The target is a bacterial protein containing a DUF2007 domain, a domain of unknown function.

Target sequence: MAFSLFRVKYVPVYTAFDVNRAWIVQEKLLCNGIKASIEVESCTQADLCASKASYSVCVPGNKANKAKELLDK

The site is a helical face with a neighbouring loop and strands, and the binder is an antibody Fv.

Starting design: VH: QVQLVQSGAEVKKPGSSVKVSCKASGYTFSSLIIHWVRQAPGQGLEWIGYIVLKTGITEYNQKFKDKATITADESTNTAYMELSSLRSEDTAVYYCARRFPNLDYWGQGTLVTVSS VL: DIQMTQSPSTLSASVGDRVTITCSASSSVVLLHWYQQKPGKAPKLLIYTVSNLASGVPARFSGSGSGTEFTLTISSLQPDDFATYYCHQSQSTPQTFGQGTKVEVK

In silico complex, binder last:
């Protein structure tokens, strides 16, 4: 498949194993003018992952540095 | 704690518009996200959209995009929702709400009745 | 859109009964919440994120499930629990509610 589409991509800026932590971070970003989504990544290697899912808060790539600065405070 | 107080009930004719207000009061207002939810008589809940008071960022249920306009005035900590081109099926109680993970705050609801 | 379907639509129960309400989502969700609503009142949050008890909610309420199938359980129904219950997903726009389950006196 050719990698031909160029769009503003959402990139992860925060990852947690607790979805409520991800939710709190998403709301903080929204309140600071940064749209954010929560992406779920289930572990596909069950014998290695101890059945944990991870939750990433994702923002537009052009907002990633600003988002990371807000979250480091 | 946050308290949400909505404007009073409205009786409107078809084709007109109405603007419902939701004033937030309480502890900290700079981080408020206000959601709008409606409930037609005897029916369930429908999410309309939200606004971030500080930034004006909105998101809408596509069903209501041509019906509802959500705005805010950060200086008064008030969110507004204007409903346009009212029809009888727009008769409902309209709620504003602020959600935190472990608790929520809801306005008392605003009944909008659309009748001839 | 993620459709939320509750079962049953109406449930007749007596004080002391164990009550179970189910919610089925048309696709997988993790931000799944439960609300209680009494006539003339705004909804009240009971359970957030599947299984977490909201502030001030009695311990007889519990939530469980994953993927597309979720339950709200009232371990011993009290007089204050006769109400309508809604599941809600806040993960995907538009946010959506189930159609409601009315718990009424048998």

Every structure and outcome here is computed, and none has experimental support. Numbering runs sequentially along each chain. Binder residues carry VH or VL, and unprefixed residues belong to the target.

At the outset, VH covers E27, L30 and C31 on the helix and reaches G33 and K35 beyond it. VL meets V19 and N20 on the helix and V40 and Y55 on the strands. Both chains touch W23. Each step is compared with the template, the best design so far.

## Step 1: VL Y48H

Q: The framework residue VL Y48 rests against N20. What does the smaller ring of VL Y48H do?

A: It is predicted to be tolerated without benefit, so the template stays. Histidine only grazes N20, and VH R99 leaves W23. Gains elsewhere, including a hydrogen bond from VH T55 to the L30 backbone, may offset these losses.

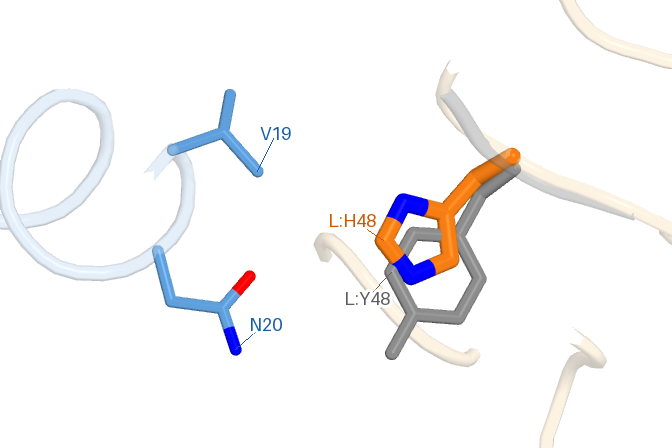
VL Y48H beside V19 and N20, with the old binder laid onto the new pose, the old side chain gray, the new one orange and target residues blue. These views use one predicted model apiece and draw its polar contacts as dashes; the text counts only contacts that most of the models share.

## Step 2: VH R98Y and VL Q91D

Q: VH R98 forms a salt bridge with E27, while VL Q91 brushes V40. How does VH R98Y fare with VL Q91D?

A: The pair is predicted to impair binding and is dropped. No reliable pose emerges. Tyrosine cannot supply the positive charge that pairs with E27, a plausible cause, though the new aspartate may contribute.

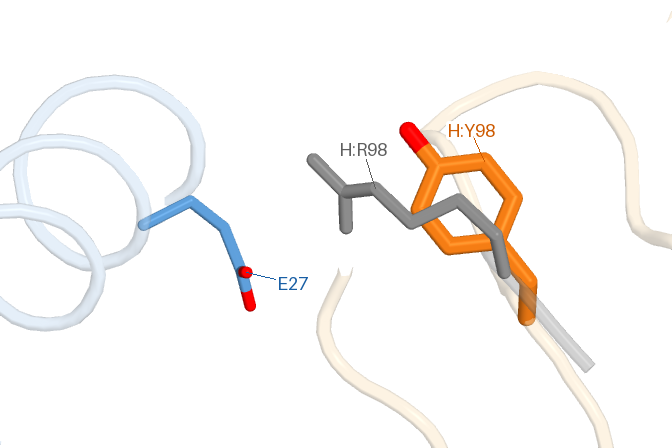
VH R98Y shown with target E27.

## Step 3: VH K54Y and VL H33R

Q: VH K54 lightly touches C31, and VL H33 lies against W23. What follows from VH K54Y with VL H33R?

A: This is expected to hurt badly, and neither substitution is kept. The model cannot place the binder with confidence. A long, charged arginine may fit beside tryptophan less well than a compact ring, but the two effects cannot be separated.

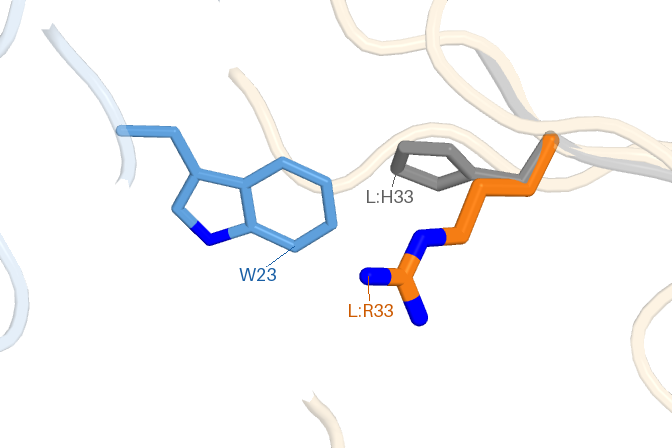
VL H33R near W23, with the variant laid onto the earlier design's pose.

## Step 4: VH T55V and VH D104L

Q: VH T55 sits on G33, whereas VH D104 has no stable target contact. What happens with VH T55V and VH D104L?

A: The variant is inferior by the score and is set aside, its pose uncertain. Valine is close to threonine in shape, so suspicion falls more on losing the aspartate, which may support the base of CDR-H3.

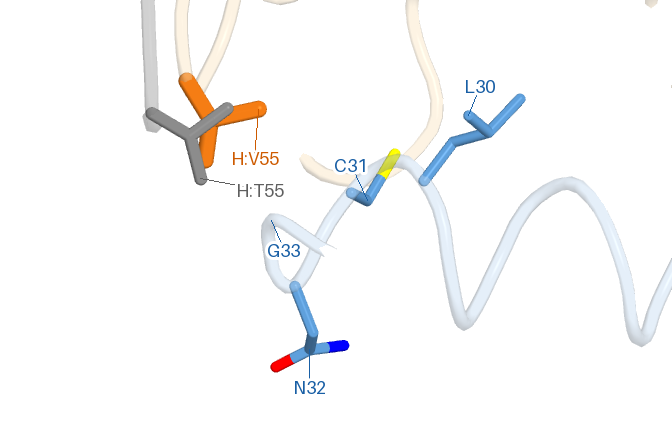
VH T55V beside L30, C31, N32 and G33.

## Step 5: VH I33D

Q: In CDR-H1, VH I33 packs against E27, L30 and C31. Does VH I33D suit that spot?

A: The substitution is predicted to be harmful, so isoleucine remains. No dependable pose is found. Aspartate probably gives up nonpolar packing on L30 and C31 while bringing a negative charge close to E27.

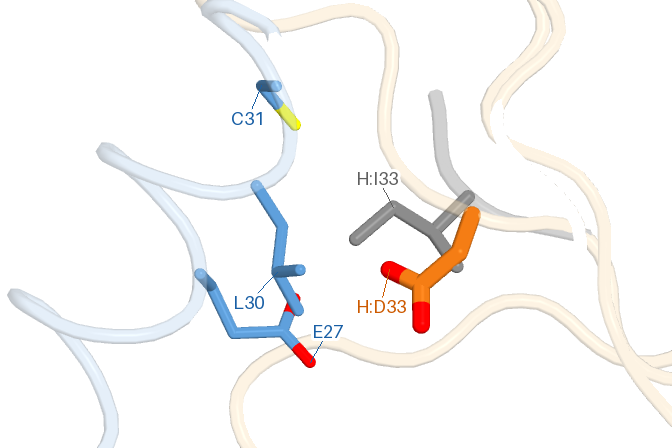
VH I33D near E27, L30 and C31, with the variant laid onto the earlier design's pose.

## Step 6: VH T55N and VL H33L

Q: VH T55 contacts G33, and VL H33 contacts W23. What comes of VH T55N with VL H33L?

A: Together they are predicted to be damaging and are discarded. The binder's placement is unresolved. Both variants that replace VL H33 have now lost ground, hinting that W23 prefers the histidine ring, although each carries a second change.

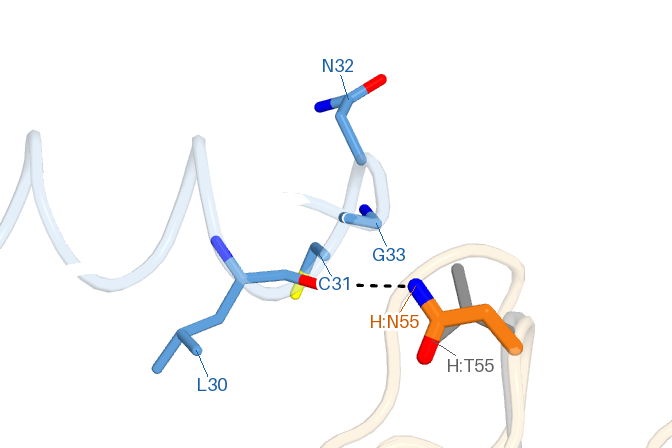
VH T55N shown with L30, C31, N32 and G33.

## Step 7: VH T55I and VL S92Y

Q: VH T55 rests on G33, and VL S92 makes no lasting contact. How do VH T55I and VL S92Y fare?

A: They are predicted to improve binding, and both enter the template. The isoleucine skims L30 through G33, while the tyrosine finds no steady partner. VH Y50 gains L30, VL V30 gains V19, and the VH T58 backbone hydrogen-bonds to K35, though VH V52 leaves C31. The benefit may come from a small resettling of the interface.

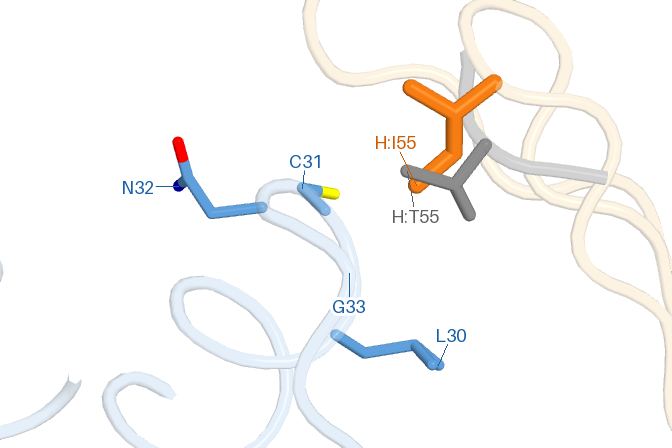
VH T55I next to L30, C31, N32 and G33.

## Step 8: VH F100L and VL Y48L

Q: VH F100 grazes W23, and VL Y48 lies on N20. What if both rings give way to leucine, in VH F100L and VL Y48L?

A: Binding is predicted to be severely impaired, and the template holds. No convincing pose remains. Since histidine is tolerated in place of VL Y48, a flat ring may be what matters there, or the damage may come from losing the phenylalanine.

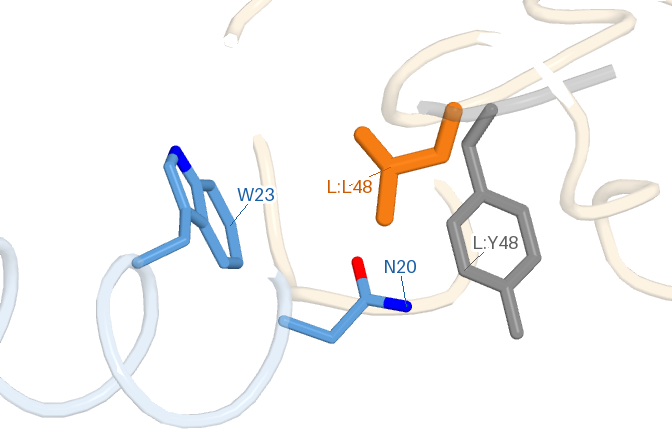
VL Y48L shown with N20 and W23.

## Step 9: VH T58I and VH R99Y

Q: The VH T58 backbone bonds to K35, and VH R99 leans on W23. What do VH T58I and VH R99Y bring?

A: They are expected to hurt and are not retained. The isoleucine only brushes K35, and the tyrosine grazes E27 instead of packing on W23. Two contacts fade, which probably explains the decline.

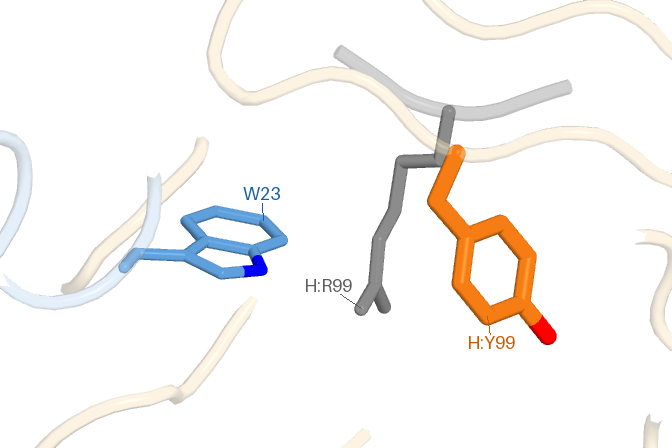
VH R99Y shown with target W23.

## Step 10: VL L31Y and VL N52T

Q: VL L31 packs against W23, and VL N52 just reaches N20. What is the effect of VL L31Y with VL N52T?

A: The result is far inferior by the score, so both are rejected. Its pose is too uncertain to read. Tyrosine may be too bulky for the space beside W23, though the threonine cannot be cleared.

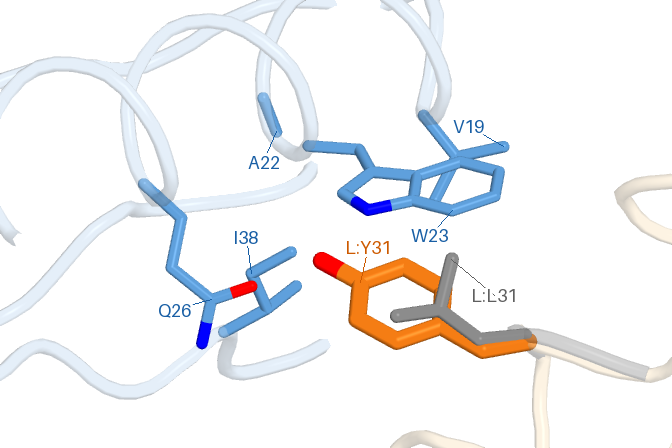
VL L31Y among V19, A22, W23, Q26 and I38, with the variant laid onto the earlier design's pose.

## Step 11: VH Y50I and VH T58G

Q: VH Y50 covers L30, and VH T58 holds K35 through its backbone. How does CDR-H2 respond to VH Y50I and VH T58G?

A: The pair is predicted to be very harmful and is left behind, with no trustworthy pose. Glycine can still make backbone hydrogen bonds, but its flexibility, combined with the loss of a large ring, may loosen this region.

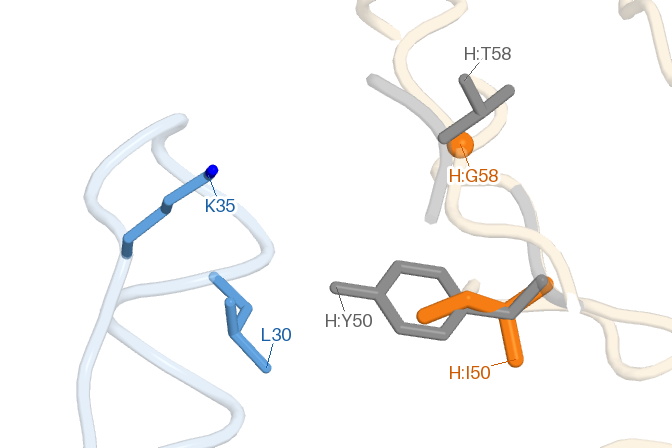
VH Y50I and VH T58G near L30 and K35.

## Step 12: VH I57D and VH R99L

Q: VH I57 packs on G33, and VH R99 on W23. Where do VH I57D and VH R99L lead?

A: They are predicted to be advantageous, and both join the template. The aspartate barely reaches G33, and the leucine lightly touches W23 and E27. VH E59 now forms a salt bridge with K35, VH F100 meets E27, and VH V52 regains C31, although VH Y50 and VH V52 leave L30. A more acidic CDR-H2 may suit K35, and leucine may make room for its neighbour, but neither substitution is tested alone.

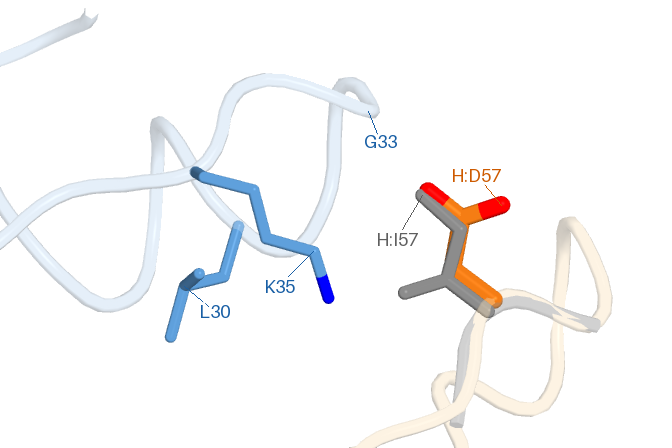
VH I57D beside L30, G33 and K35.

## Step 13: VH S31F and VL V30L

Q: VH S31 touches C31, while VL V30 nestles against V19, V40 and Y55. What do the larger side chains of VH S31F and VL V30L do?

A: They are predicted to impair binding sharply, leaving the template unchanged. Phenylalanine adds K28, but leucine loses V19. Hydrogen bonds from VH T58 to K35 and from VL Y92 to E39 also disappear. Extra bulk at both ends of the site may keep the binder from seating properly.

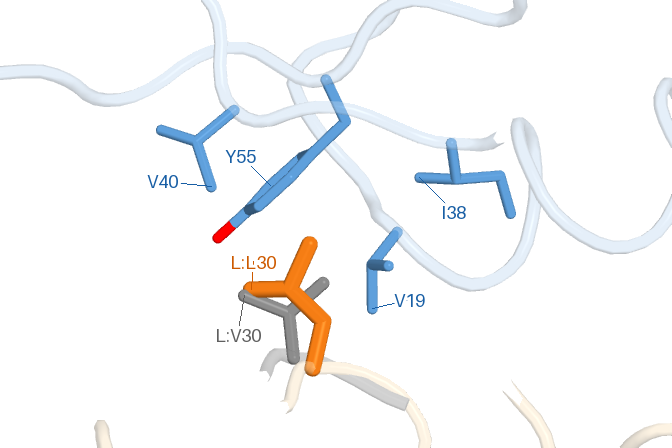
VL V30L among V19, I38, V40 and Y55.

## Step 14: VL N52L

Q: VL N52 makes only glancing contact with N20. Does VL N52L matter?

A: It is predicted to be harmless, but offers no gain and is not adopted. Leucine touches N20 just as lightly, and VL Y92 loses its hydrogen bond to E39. The position appears peripheral, which makes VL L31Y the likelier culprit in step 10.

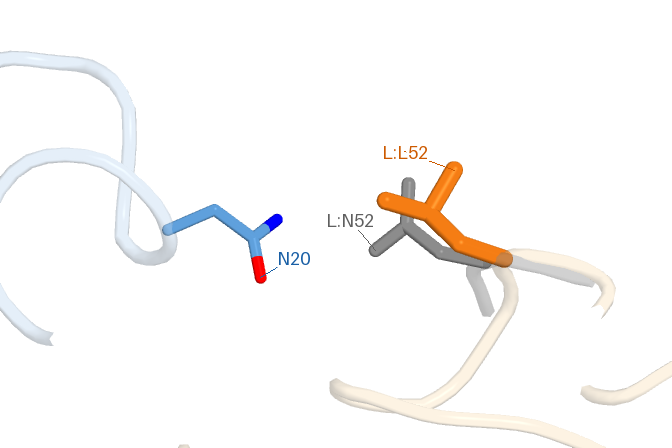
VL N52L next to target N20.

## Step 15: VH I55Q and VH P101E

Q: VH I55 skims L30 through G33, and VH P101 sits on W23. What results from VH I55Q with VH P101E?

A: The two designs are about level by the score, so the template stands. Glutamine packs on G33, and glutamate on W23 and I24. VH F100 gains W23 and I24, and VH I33 gains E27, but the VH T58 bond to K35 goes. That loss, or placing a charge against nonpolar side chains, may cancel the added packing.

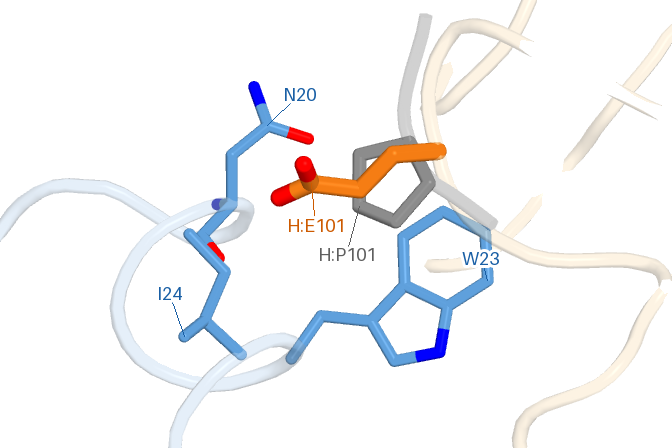
VH P101E beside N20, W23 and I24.

## Step 16: VH P101L

Q: In the template, VH P101 still packs on W23. What does VH P101L do on its own?

A: It is expected to help, and it is carried forward. Leucine spans N20, W23 and I24. Once again VH F100 settles onto W23 and I24, and VH I33 onto E27. Both replacements of proline bring these neighbouring contacts, suggesting that its removal frees the loop, while leucine adds a well-matched nonpolar surface.

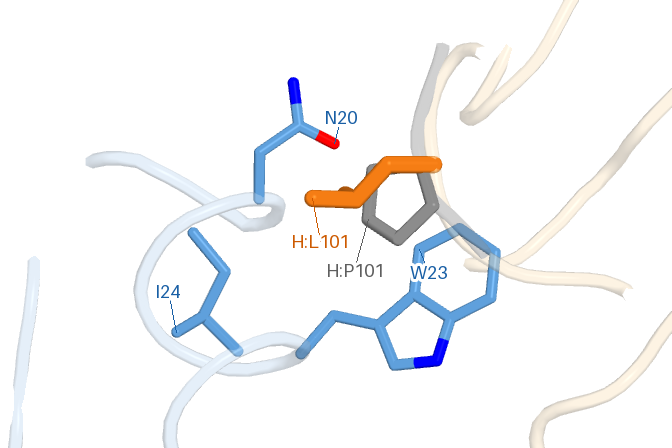
VH P101L shown with N20, W23 and I24.

## Step 17: VH L101W and VL H33R

Q: VH L101 covers N20, W23 and I24, and VL H33 flanks W23. How do VH L101W and VL H33R fare?

A: They are predicted to be highly damaging, and neither is kept. Tryptophan reaches the same three residues, but arginine holds no steady contact, and VH F100 comes off W23 and I24. The V19 contact passes from VL V30 to VL L31. Crowding is possible, yet VL H33R also appears in step 3, so tryptophan may not be to blame.

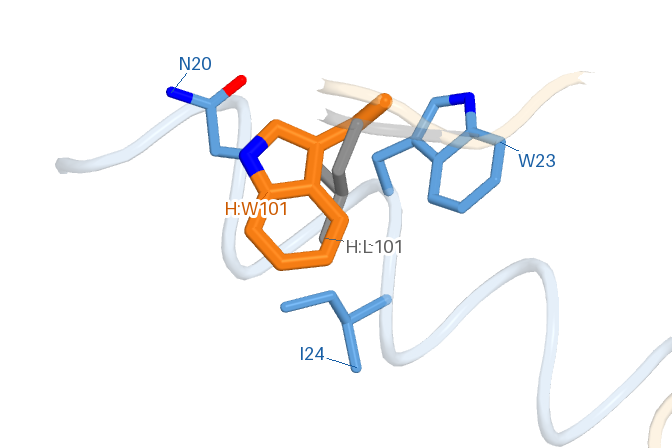
VH L101W against N20, W23 and I24.

## Step 18: VH I55V and VL Y92R

Q: VH I55 lightly touches L30 through G33, and VL Y92 grazes I38 and E39. What changes with VH I55V and VL Y92R?

A: The pair is predicted to be tolerated, with no clear advantage, so the template remains. Valine keeps most of the light contacts, and arginine forms a salt bridge with E39. VH V52 gains L30, while VL Y48 loses N20. A salt bridge at the rim may add little because water competes for both charges.

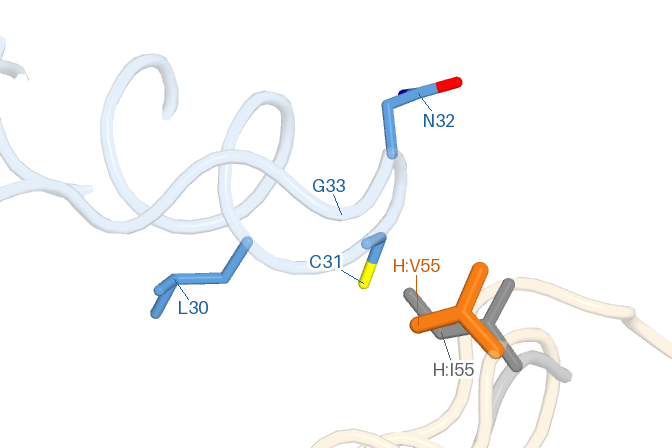
VH I55V near L30, C31, N32 and G33.

## What the target wants

The best design is the template from step 16, carrying VH T55I, VH I57D, VH R99L, VH P101L and VL S92Y. It is far superior to the start by the score, and its interface is predicted with confidence.

Final design: VH: QVQLVQSGAEVKKPGSSVKVSCKASGYTFSSLIIHWVRQAPGQGLEWIGYIVLKIGDTEYNQKFKDKATITADESTNTAYMELSSLRSEDTAVYYCARLFLNLDYWGQGTLVTVSS VL: DIQMTQSPSTLSASVGDRVTITCSASSSVVLLHWYQQKPGKAPKLLIYTVSNLASGVPARFSGSGSGTEFTLTISSLQPDDFATYYCHQSQYTPQTFGQGTKVEVK

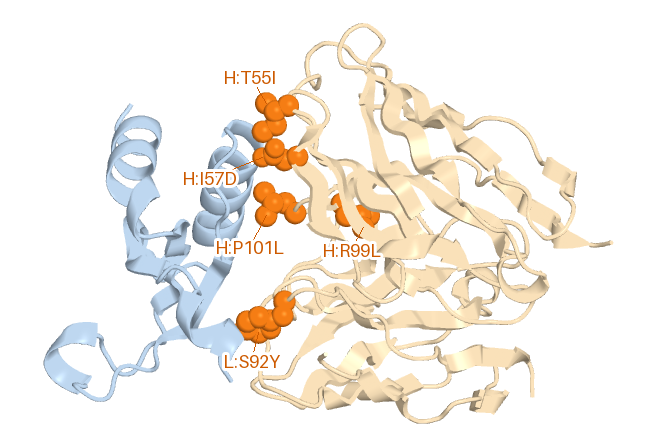
The whole final complex, with the target pale blue, the binder pale orange and side chains that differ from the start as orange spheres.

The predictions favor surrounding W23 with rings and medium-sized nonpolar side chains. VH F100 and VH L101 cover it together with I24, while VL L31, VL H33 and VL T49 add further packing. Leucine replacing VH P101 is the only gain traced to a single substitution.

Along the helix, they favor nonpolar VH I33 and VH V52 at the L30 and C31 patch, and positively charged VH R98 opposite E27. N20 takes a hydrogen bond from VL T49 and lies against the ring of VL Y48. Small VL V30 fits against V19, V40 and Y55, and VL Q91 bonds to the I38 backbone. The edge positions VH 55, VL 52 and VL 92 appear more permissive.

The clearest thing to avoid is aspartate in place of VH I33. With less certainty, because the evidence comes from paired substitutions, the predictions also disfavor replacing VL H33 or VH R98, enlarging VL V30 or VL L31, and removing the rings of VH F100 and VL Y48 together.